# Mutating an antibody Fv against a DUF3022 protein

A glutamate sits in a loop of the target, a DUF3022 domain-containing protein from Burkholderiaceae, beside strands bearing arginines, serines and a tyrosine. The binder modelled on this surface is an antibody Fv with a heavy chain (HC) and a light chain (LC). All structures and binding effects here are computed, not measured.

Target: MIQTELEQRIEEIELALAGIFESPKAPRVSSYDEGARLFIQLSWVMESHRDTSLDARCIVTIAFTKPQISRYAALDTAQRRVFQERLSAWVRAAFSERQSPPELQGDCAVELAAHDGLFDVPPAPSSY

Starting binder: VH: QVQLQESGPGLVKPSQTLSLTCSFSGFSSSTSSYRDGWIRQPSGKGLEWLAYIYPDGSTNYNPSLKSRLTISKDTSKNQVSLKITSVTAADTAVYFCARSKNPFFAYWGQGTLVTVSS VL: DIQMTQSTSSLSASVGDRVTITCRASQRASYNLAWYQQKPGKAVKLLIYYADILFSGVPSRFSGSGSGTDYTLTISSLQQEDFATYFCQQRRKIPYTFGQGTKLEIK

Predicted structure:
């Protein structure tokens, strides 16, 4: 299934983000590519109902530049895990700060742009 | 209430440059998640995405038209503009501007017809 | 490029009917799909985004489904104001592409 190493690296980030928010129904994560930027989108249910049209849903969209994705891909396995944890923590904090209802979009929705500092991962520390 | 209004020349001669402007009202200017874009629809045909411009000013274009398109914005006037150079009859269409906070076009204008004719 | 195909170009129905409109992507869209409603002389309206999420202010009789290449829009009980052209759009990768539309006409 995996066609390129880049697709593998993107899937790693998707998987790391999939469970960062509690959801009574399975969260969805996907990516879309706009050429100069890659977007990773996470959607989850905050509050479920028997009538699913009443579900309270949130969406977070994270924008990455292509150079940022290349920096992540150049990290070794241990550094990529550190990045994934840093990204997850940053997304949680940024979402918490921006919980204002999105203008005219209905469900809560936040778009974030990944900053370059997230990718400044030091060499892996001594493991023990 | 939010509104988008396209403004354009109506009639343009072949080989000239088509210029369009979209004015936005009723939106929060503090939101950095908006993208603005242009879509067109030739008479009796499907919709064609032309361009996006992001809050930070970066741009994205339909590759088939990229060499002829320029999208720009004027934040102080809350406007987005599109230019199409070297127009032909194939550029005759209704032109829509649109704004998105999330990955899809959430708000559209009513469209403005542009006819390319001698 | 991802081509979007709506195999039915027009559909006749009566008020109260359940209507489904289908859209197929030439490659996986992975939920990156929206449904729009177009009426002559009016702004296009977003109905459904991310395959099945109802946009704010859209009546609950509209729903969407799909996750791979095959997507549907359903109107559970057709109303007079629902006679329009409906089209899908993928955002999986640029260029963003639209289906050719399905015109829903009163029978």
């Amino acid at each position: 299934m995996i066609q390129t190493e880049l697709e593998q690296r993107i899937e790693e980030i998707e998987l790391a983000l999939a469970g960062i928010f509690e959801s009574p129904k399975a969260p969805r994560v996907s990516s879309y590519d706009e050429g100069a930027r890659l977007f990773i989108q996470l959607s989850w249910v905050m509050e479920s109902h028997r009538d699913t049209s009443l579900d309270a849903r949130c969406i977070v969209t994270i924008a990455f530049t292509k150079p940022q994705i290349s920096r992540y891909a150049a990290l070794d396995t241990a550094q990529r895990r550190v990045f994934q944890e840093r990204l997850s923590a940053w997304v949680r904090a940024a979402f918490s700060e921006r919980q204002s209802p999105p203008e005219l979009q209905g469900d809560c929705a936040v778009e974030l742009a990944a900053h370059d500092g997230l990718f400044d991962v030091p060499p892996a520390p001594s493991s023990y | 209430q939010v509104q988008l209004q396209e403004s354009g020349p109506g009639l343009v001669k072949p080989s000239q440059t088509l210029s369009l402007t979209c004015s936005f009202s009723g939106f929060s200017s503090s939101t950095s998640s908006y993208r603005d874009g242009w879509i067109r629809q030739p008479s009796g045909k499907g919709l064609e995405w032309l361009a996006y411009i992001y809050p930070d000013g970066s741009t994205n274009y339909n590759p088939s038209l990229k060499s002829r398109l320029t999208i720009s914005k004027d934040t102080s006037k809350n406007q987005v503009s599109l230019k199409i150079t070297s127009v032909t009859a194939a550029d005759t269409a209704v032109y829509f501007c649109a704004r998105s906070k999330n990955p899809f076009f959430a708000y559209w204008g009513q469209g403005t017809l542009v006819t390319v004719s001698s | 490029d991802i081509q979007m195909t709506q195999s039915t170009s027009s559909l006749s129905a009566s008020v109260g009917d359940r209507v489904t409109i289908t859209c197929r992507a030439s490659q996986r869209a992975s939920y990156n799909l929206a449904w729009y409603q177009q009426k002559p002389g009016k702004a296009v309206k977003l109905l459904i985004y991310y395959a099945d999420i109802l946009f704010s202010g859209v009546p609950s009789r509209f729903s969407g489904s799909g996750s791979g290449t095959d997507y549907t829009l359903t109107i559970s009980s057709l109303q007079q104001e629902d006679f329009a052209t409906y089209f899908c759009q993928q955002r999986r990768k640029i260029p963003y592409t639209f289906g050719q539309g399905t015109k829903l006409e009163i029978k």

Numbering is sequential along each chain, and binder residues carry the prefix HC or LC. The loop glutamate is target E34. Each trial is compared with the parent sequence, the best design up to that point.

## Trial 1: HC R35K, LC K93S, LC I94N

If R to K at HC position 35, K to S at LC position 93 and I to N at LC position 94 are introduced, predicted binding weakens greatly. In the parent, HC R35 forms salt bridges with target E34 and E111, LC K93 grazes target D33, and LC I94 rests against target E34. The variant cannot be placed reliably, and no single mutation can be blamed.

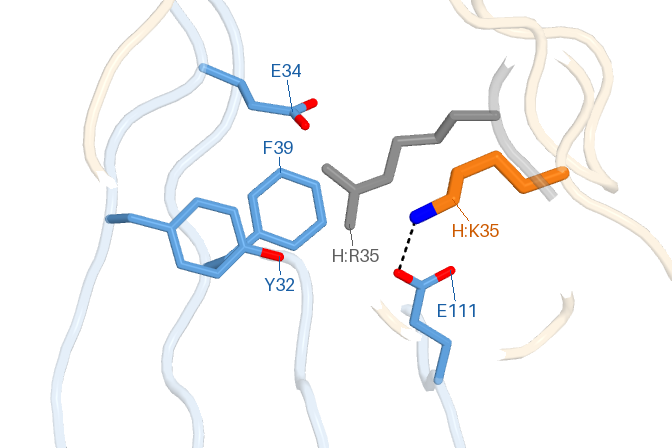
HC R35K, with the old side chain gray, the new one orange, and target Y32, E34, F39 and E111 blue. Dashes in these pictures mark polar contacts in a single prediction; the text goes by what most predictions agree on, which may be fewer bonds.

## Trial 2: LC F55T

F to T at LC position 55, on inspection, hardly moves predicted binding. Neither side chain keeps steady contact with the target. Elsewhere, HC K101 gains a salt bridge to target D107, while LC R91 leaves target Y32. The parent is kept.

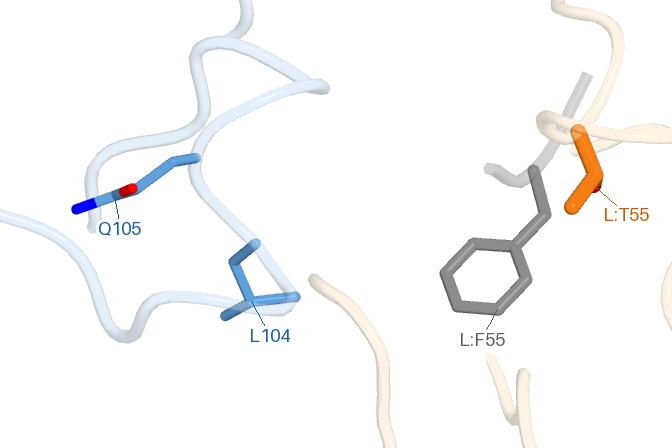
LC F55T with target L104 and Q105.

## Trial 3: LC Y50Q

The computed outcome of Y to Q at LC position 50 is essentially no change. Tyrosine lies against target R28, Q41 and S43 and hydrogen-bonds to target S30. Glutamine hydrogen-bonds to target Q41 and S43, which may compensate for the lost ring. Tyrosine stays.

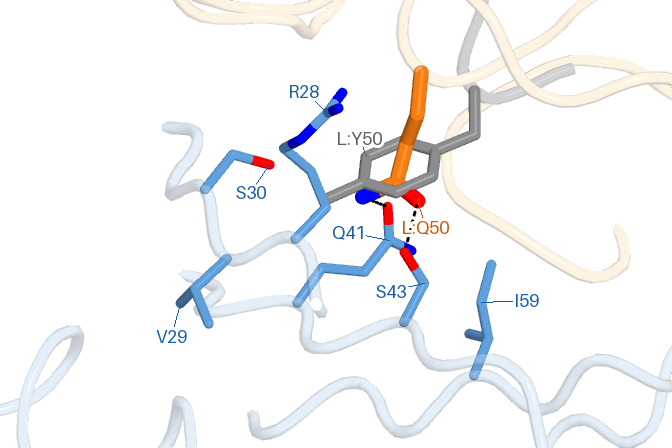
LC Y50Q with target R28, S30, Q41 and S43.

## Trial 4: HC R35Y, Y54L, Y107W

For R to Y at HC position 35, Y to L at HC position 54 and Y to W at HC position 107, the predicted verdict is strongly destabilizing for binding. The charge and hydroxyl that meet target E34 disappear, whereas HC Y107 only brushes target Q105. Those polar losses may matter, but no dependable structure of the variant supports that inference.

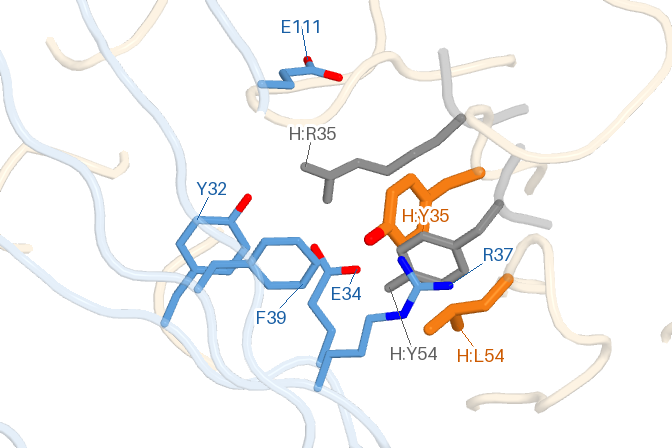
HC R35Y and Y54L with target Y32, E34, R37, F39 and E111.

## Trial 5: LC I94H

Per the model, I to H at LC position 94 probably does not alter affinity. Histidine still covers target E34, and the backbone hydrogen bond to target D33 is lost without apparent net cost. The mutation is not kept.

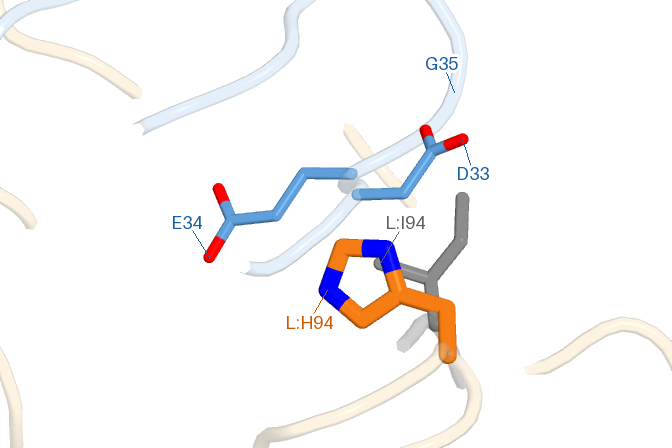
LC I94H with target D33, E34 and G35.

## Trial 6: HC R35A, LC S30P, LC D52N

When R to A at HC position 35, S to P at LC position 30 and D to N at LC position 52 enter the parent sequence, predicted binding is essentially unchanged. The binder shifts, and alanine loses the arginine's contacts. LC N52 replaces salt bridges to target R28 and R57 with a hydrogen bond to R28, while proline, like serine, just grazes target S30. HC R35 thus appears dispensable in this combination. The parent stands.

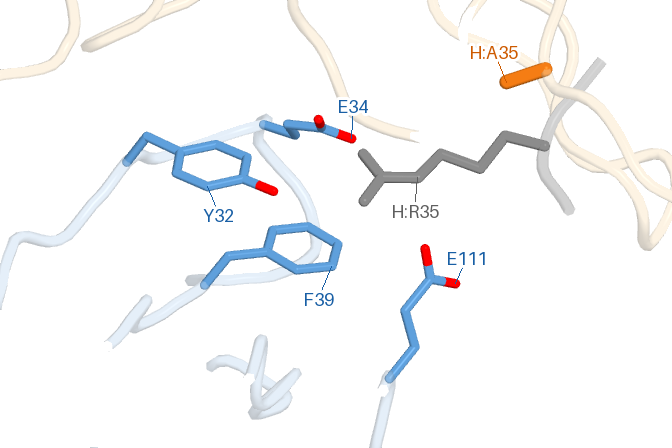
HC R35A with target Y32, E34, F39 and E111.

## Trial 7: HC S33G

If S to G at HC position 33 is introduced, predicted binding improves. Neither residue steadily touches the target, but the binder repositions: HC R35 settles against target E34 and gives up target E111, and some LC packing is lost. Glycine's backbone freedom may permit a better fit. This variant becomes the parent sequence.

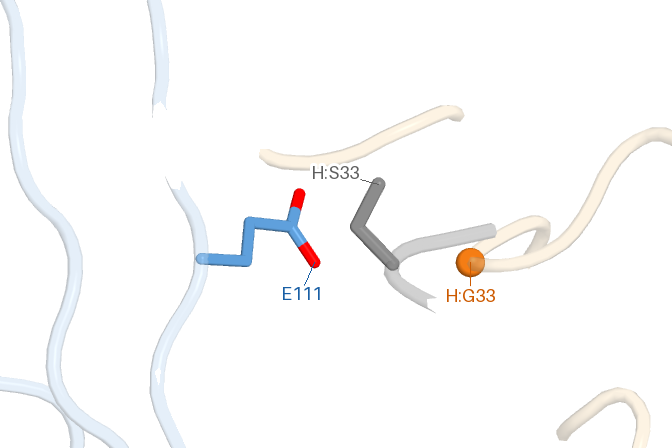
HC S33G with target E111.

## Trial 8: HC Y52D

Y to D at HC position 52, on inspection, impairs predicted binding. In the current parent, this tyrosine leans on target E34 and hydrogen-bonds to it. Aspartate instead puts a negative charge beside that carboxylate, so repulsion and the lost bond likely explain the result.

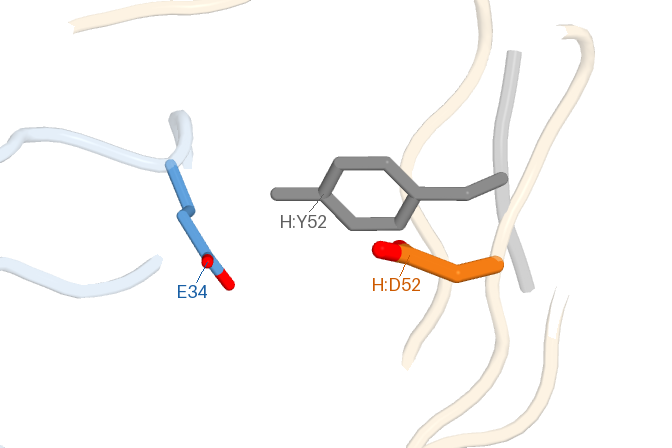
HC Y52D with target E34.

## Trial 9: LC N32L

The computed outcome of N to L at LC position 32 is a large loss of binding. Asparagine hydrogen-bonds to the backbone of target S31. Leucine is similar in size but has no polar group to offer, a plausible cause, although the variant yields no trustworthy bound structure.

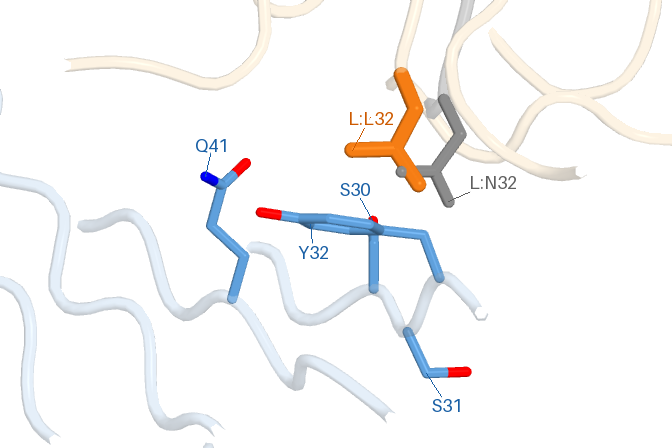
LC N32L with target S30, S31, Y32 and Q41.

## Trial 10: LC I94L

For I to L at LC position 94, the predicted verdict is stabilizing for binding. Like histidine earlier, leucine stays against target E34 and loses the backbone bond to target D33. Its shape may fit better, but the contacts do not explain the gain. Leucine is carried forward.

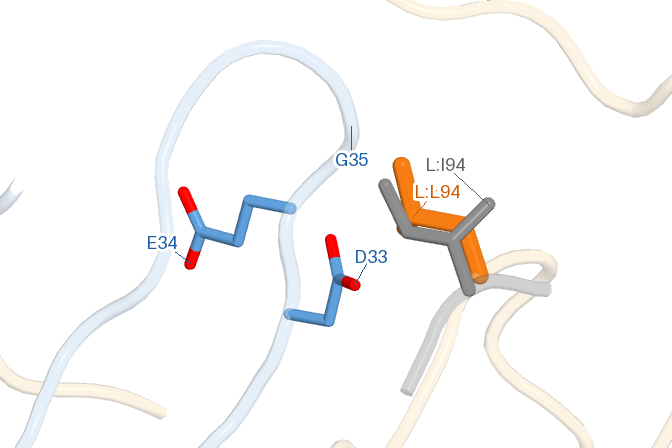
LC I94L with target D33, E34 and G35.

## Trial 11: LC R92K

Per the model, R to K at LC position 92 probably leaves affinity unaltered. Both residues hydrogen-bond to the backbones of target S31 and D33. Lysine adds a bond to the target S31 side chain without evident benefit, so the parent is unchanged.

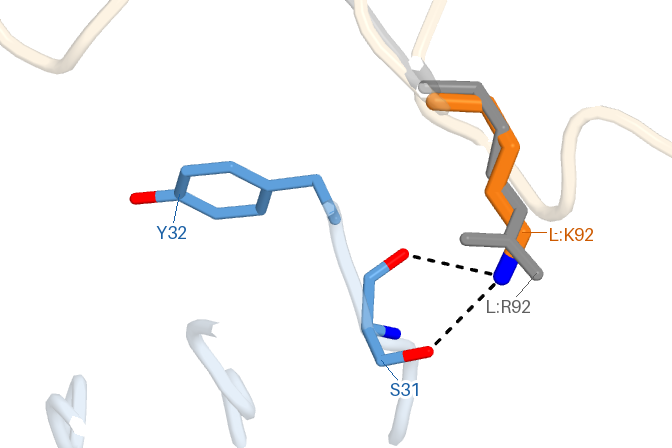
LC R92K with target S31 and Y32.

## Trial 12: HC T31V, HC S58G, LC R92K

When T to V at HC position 31, S to G at HC position 58 and R to K at LC position 92 enter the parent sequence, predicted binding improves. Lysine repeats its bonds from the previous trial. HC position 31 remains without steady contact, while HC G58 lightly touches target R37, which the parent's serine no longer holds. Since lysine alone is neutral, the HC mutations probably contribute, though their shares cannot be separated. All three are kept.

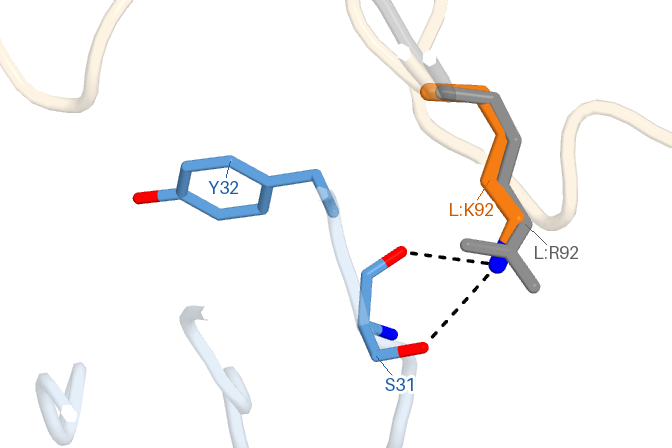
LC R92K with target S31 and Y32.

## Trial 13: HC P55S

If P to S at HC position 55 is introduced, predicted binding weakens. Neither residue steadily meets the target, so contacts offer no explanation. Proline may brace the loop that presents HC Y54 and HC D56 to target R37.

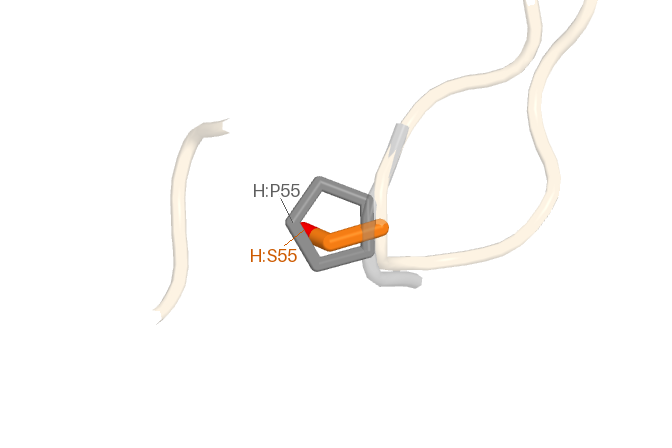
HC P55S, with no target residue near enough to draw.

## Trial 14: HC S30T

S to T at HC position 30, on inspection, leaves predicted binding about level. The extra methyl group arrives at a position with no lasting target contact before or after. Serine stays.

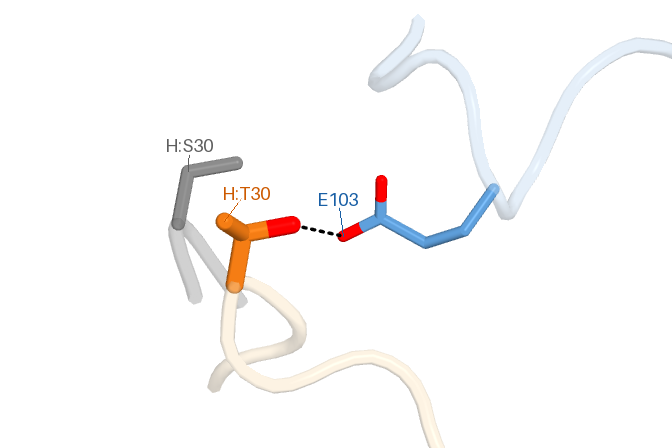
HC S30T with target E103.

## Trial 15: LC L33V

The computed outcome of L to V at LC position 33 is no appreciable change. Neither hydrophobic residue engages the target steadily, and leucine is retained.

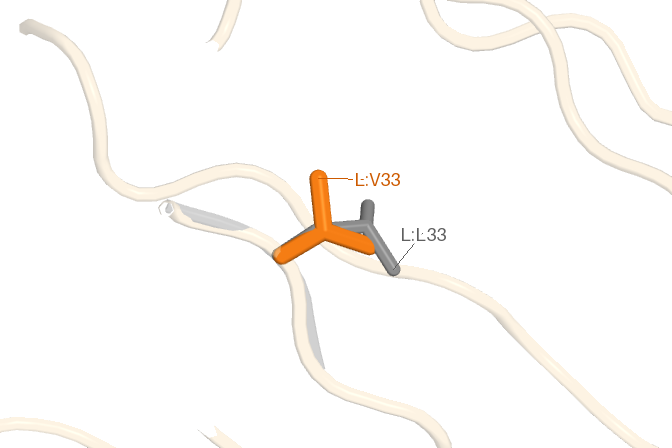
LC L33V, with no target residue near enough to draw.

## Trial 16: HC R35Q, LC Y50H, LC R91Y

For R to Q at HC position 35, Y to H at LC position 50 and R to Y at LC position 91, the predicted verdict is strongly destabilizing for binding. HC Q35 loses the salt bridge to target E34. LC H50 reaches target S43 and I59 but abandons target R28, S30 and Q41. LC Y91 remains against target Y32 but lacks the arginine's hydrogen bond to target Q41. The losses may accumulate, but the trial isolates none.

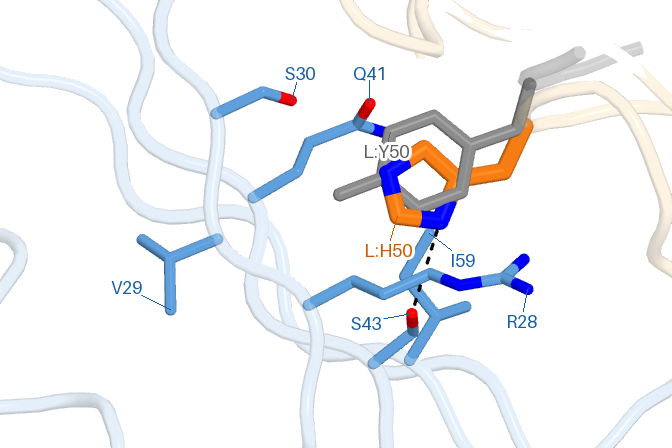
LC Y50H with target R28, S30, Q41, S43 and I59.

## What the target wants

The best design comes from trial 12 and is predicted to bind far better than the start. It carries HC T31V, S33G and S58G, with LC R92K and I94L.

Final binder: VH: QVQLQESGPGLVKPSQTLSLTCSFSGFSSSVSGYRDGWIRQPSGKGLEWLAYIYPDGGTNYNPSLKSRLTISKDTSKNQVSLKITSVTAADTAVYFCARSKNPFFAYWGQGTLVTVSS VL: DIQMTQSTSSLSASVGDRVTITCRASQRASYNLAWYQQKPGKAVKLLIYYADILFSGVPSRFSGSGSGTDYTLTISSLQQEDFATYFCQQRKKLPYTFGQGTKLEIK

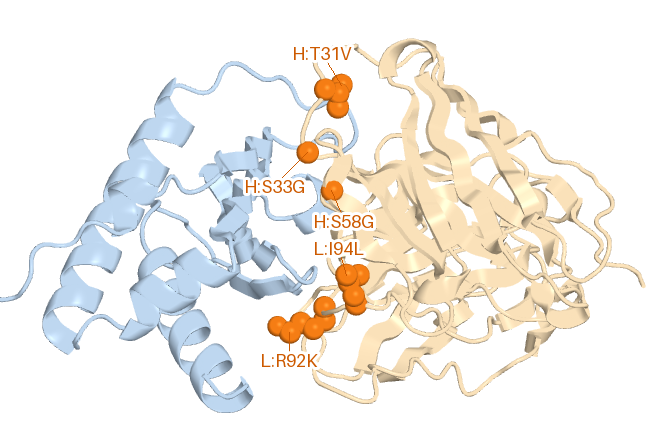
The final complex, with the target pale blue, the binder pale orange and side chains that differ from the start as orange spheres.

The predictions favor surrounding target E34 with hydrogen-bond donors (HC Y52, HC Y54, HC N60 and LC Y96) and a leucine at LC position 94. HC R35 adds a complementary charge, though one combination tolerates its removal. Acidic residues meet the target's arginines: HC D56 pairs with R37, and LC D52 with R28 and R57.

Along the strands, the models favor the amide of LC N32 against the target S31 backbone, with a basic residue at LC position 92. HC P103 and LC R91 cover target Y32, and LC position 50 accepts tyrosine or glutamine. Behind these contacts, they favor glycine at HC position 33 and proline at HC position 55.

The predictions argue against a negative charge beside target E34, leucine in place of LC N32, and changing HC R35, LC Y50 and LC R91 together.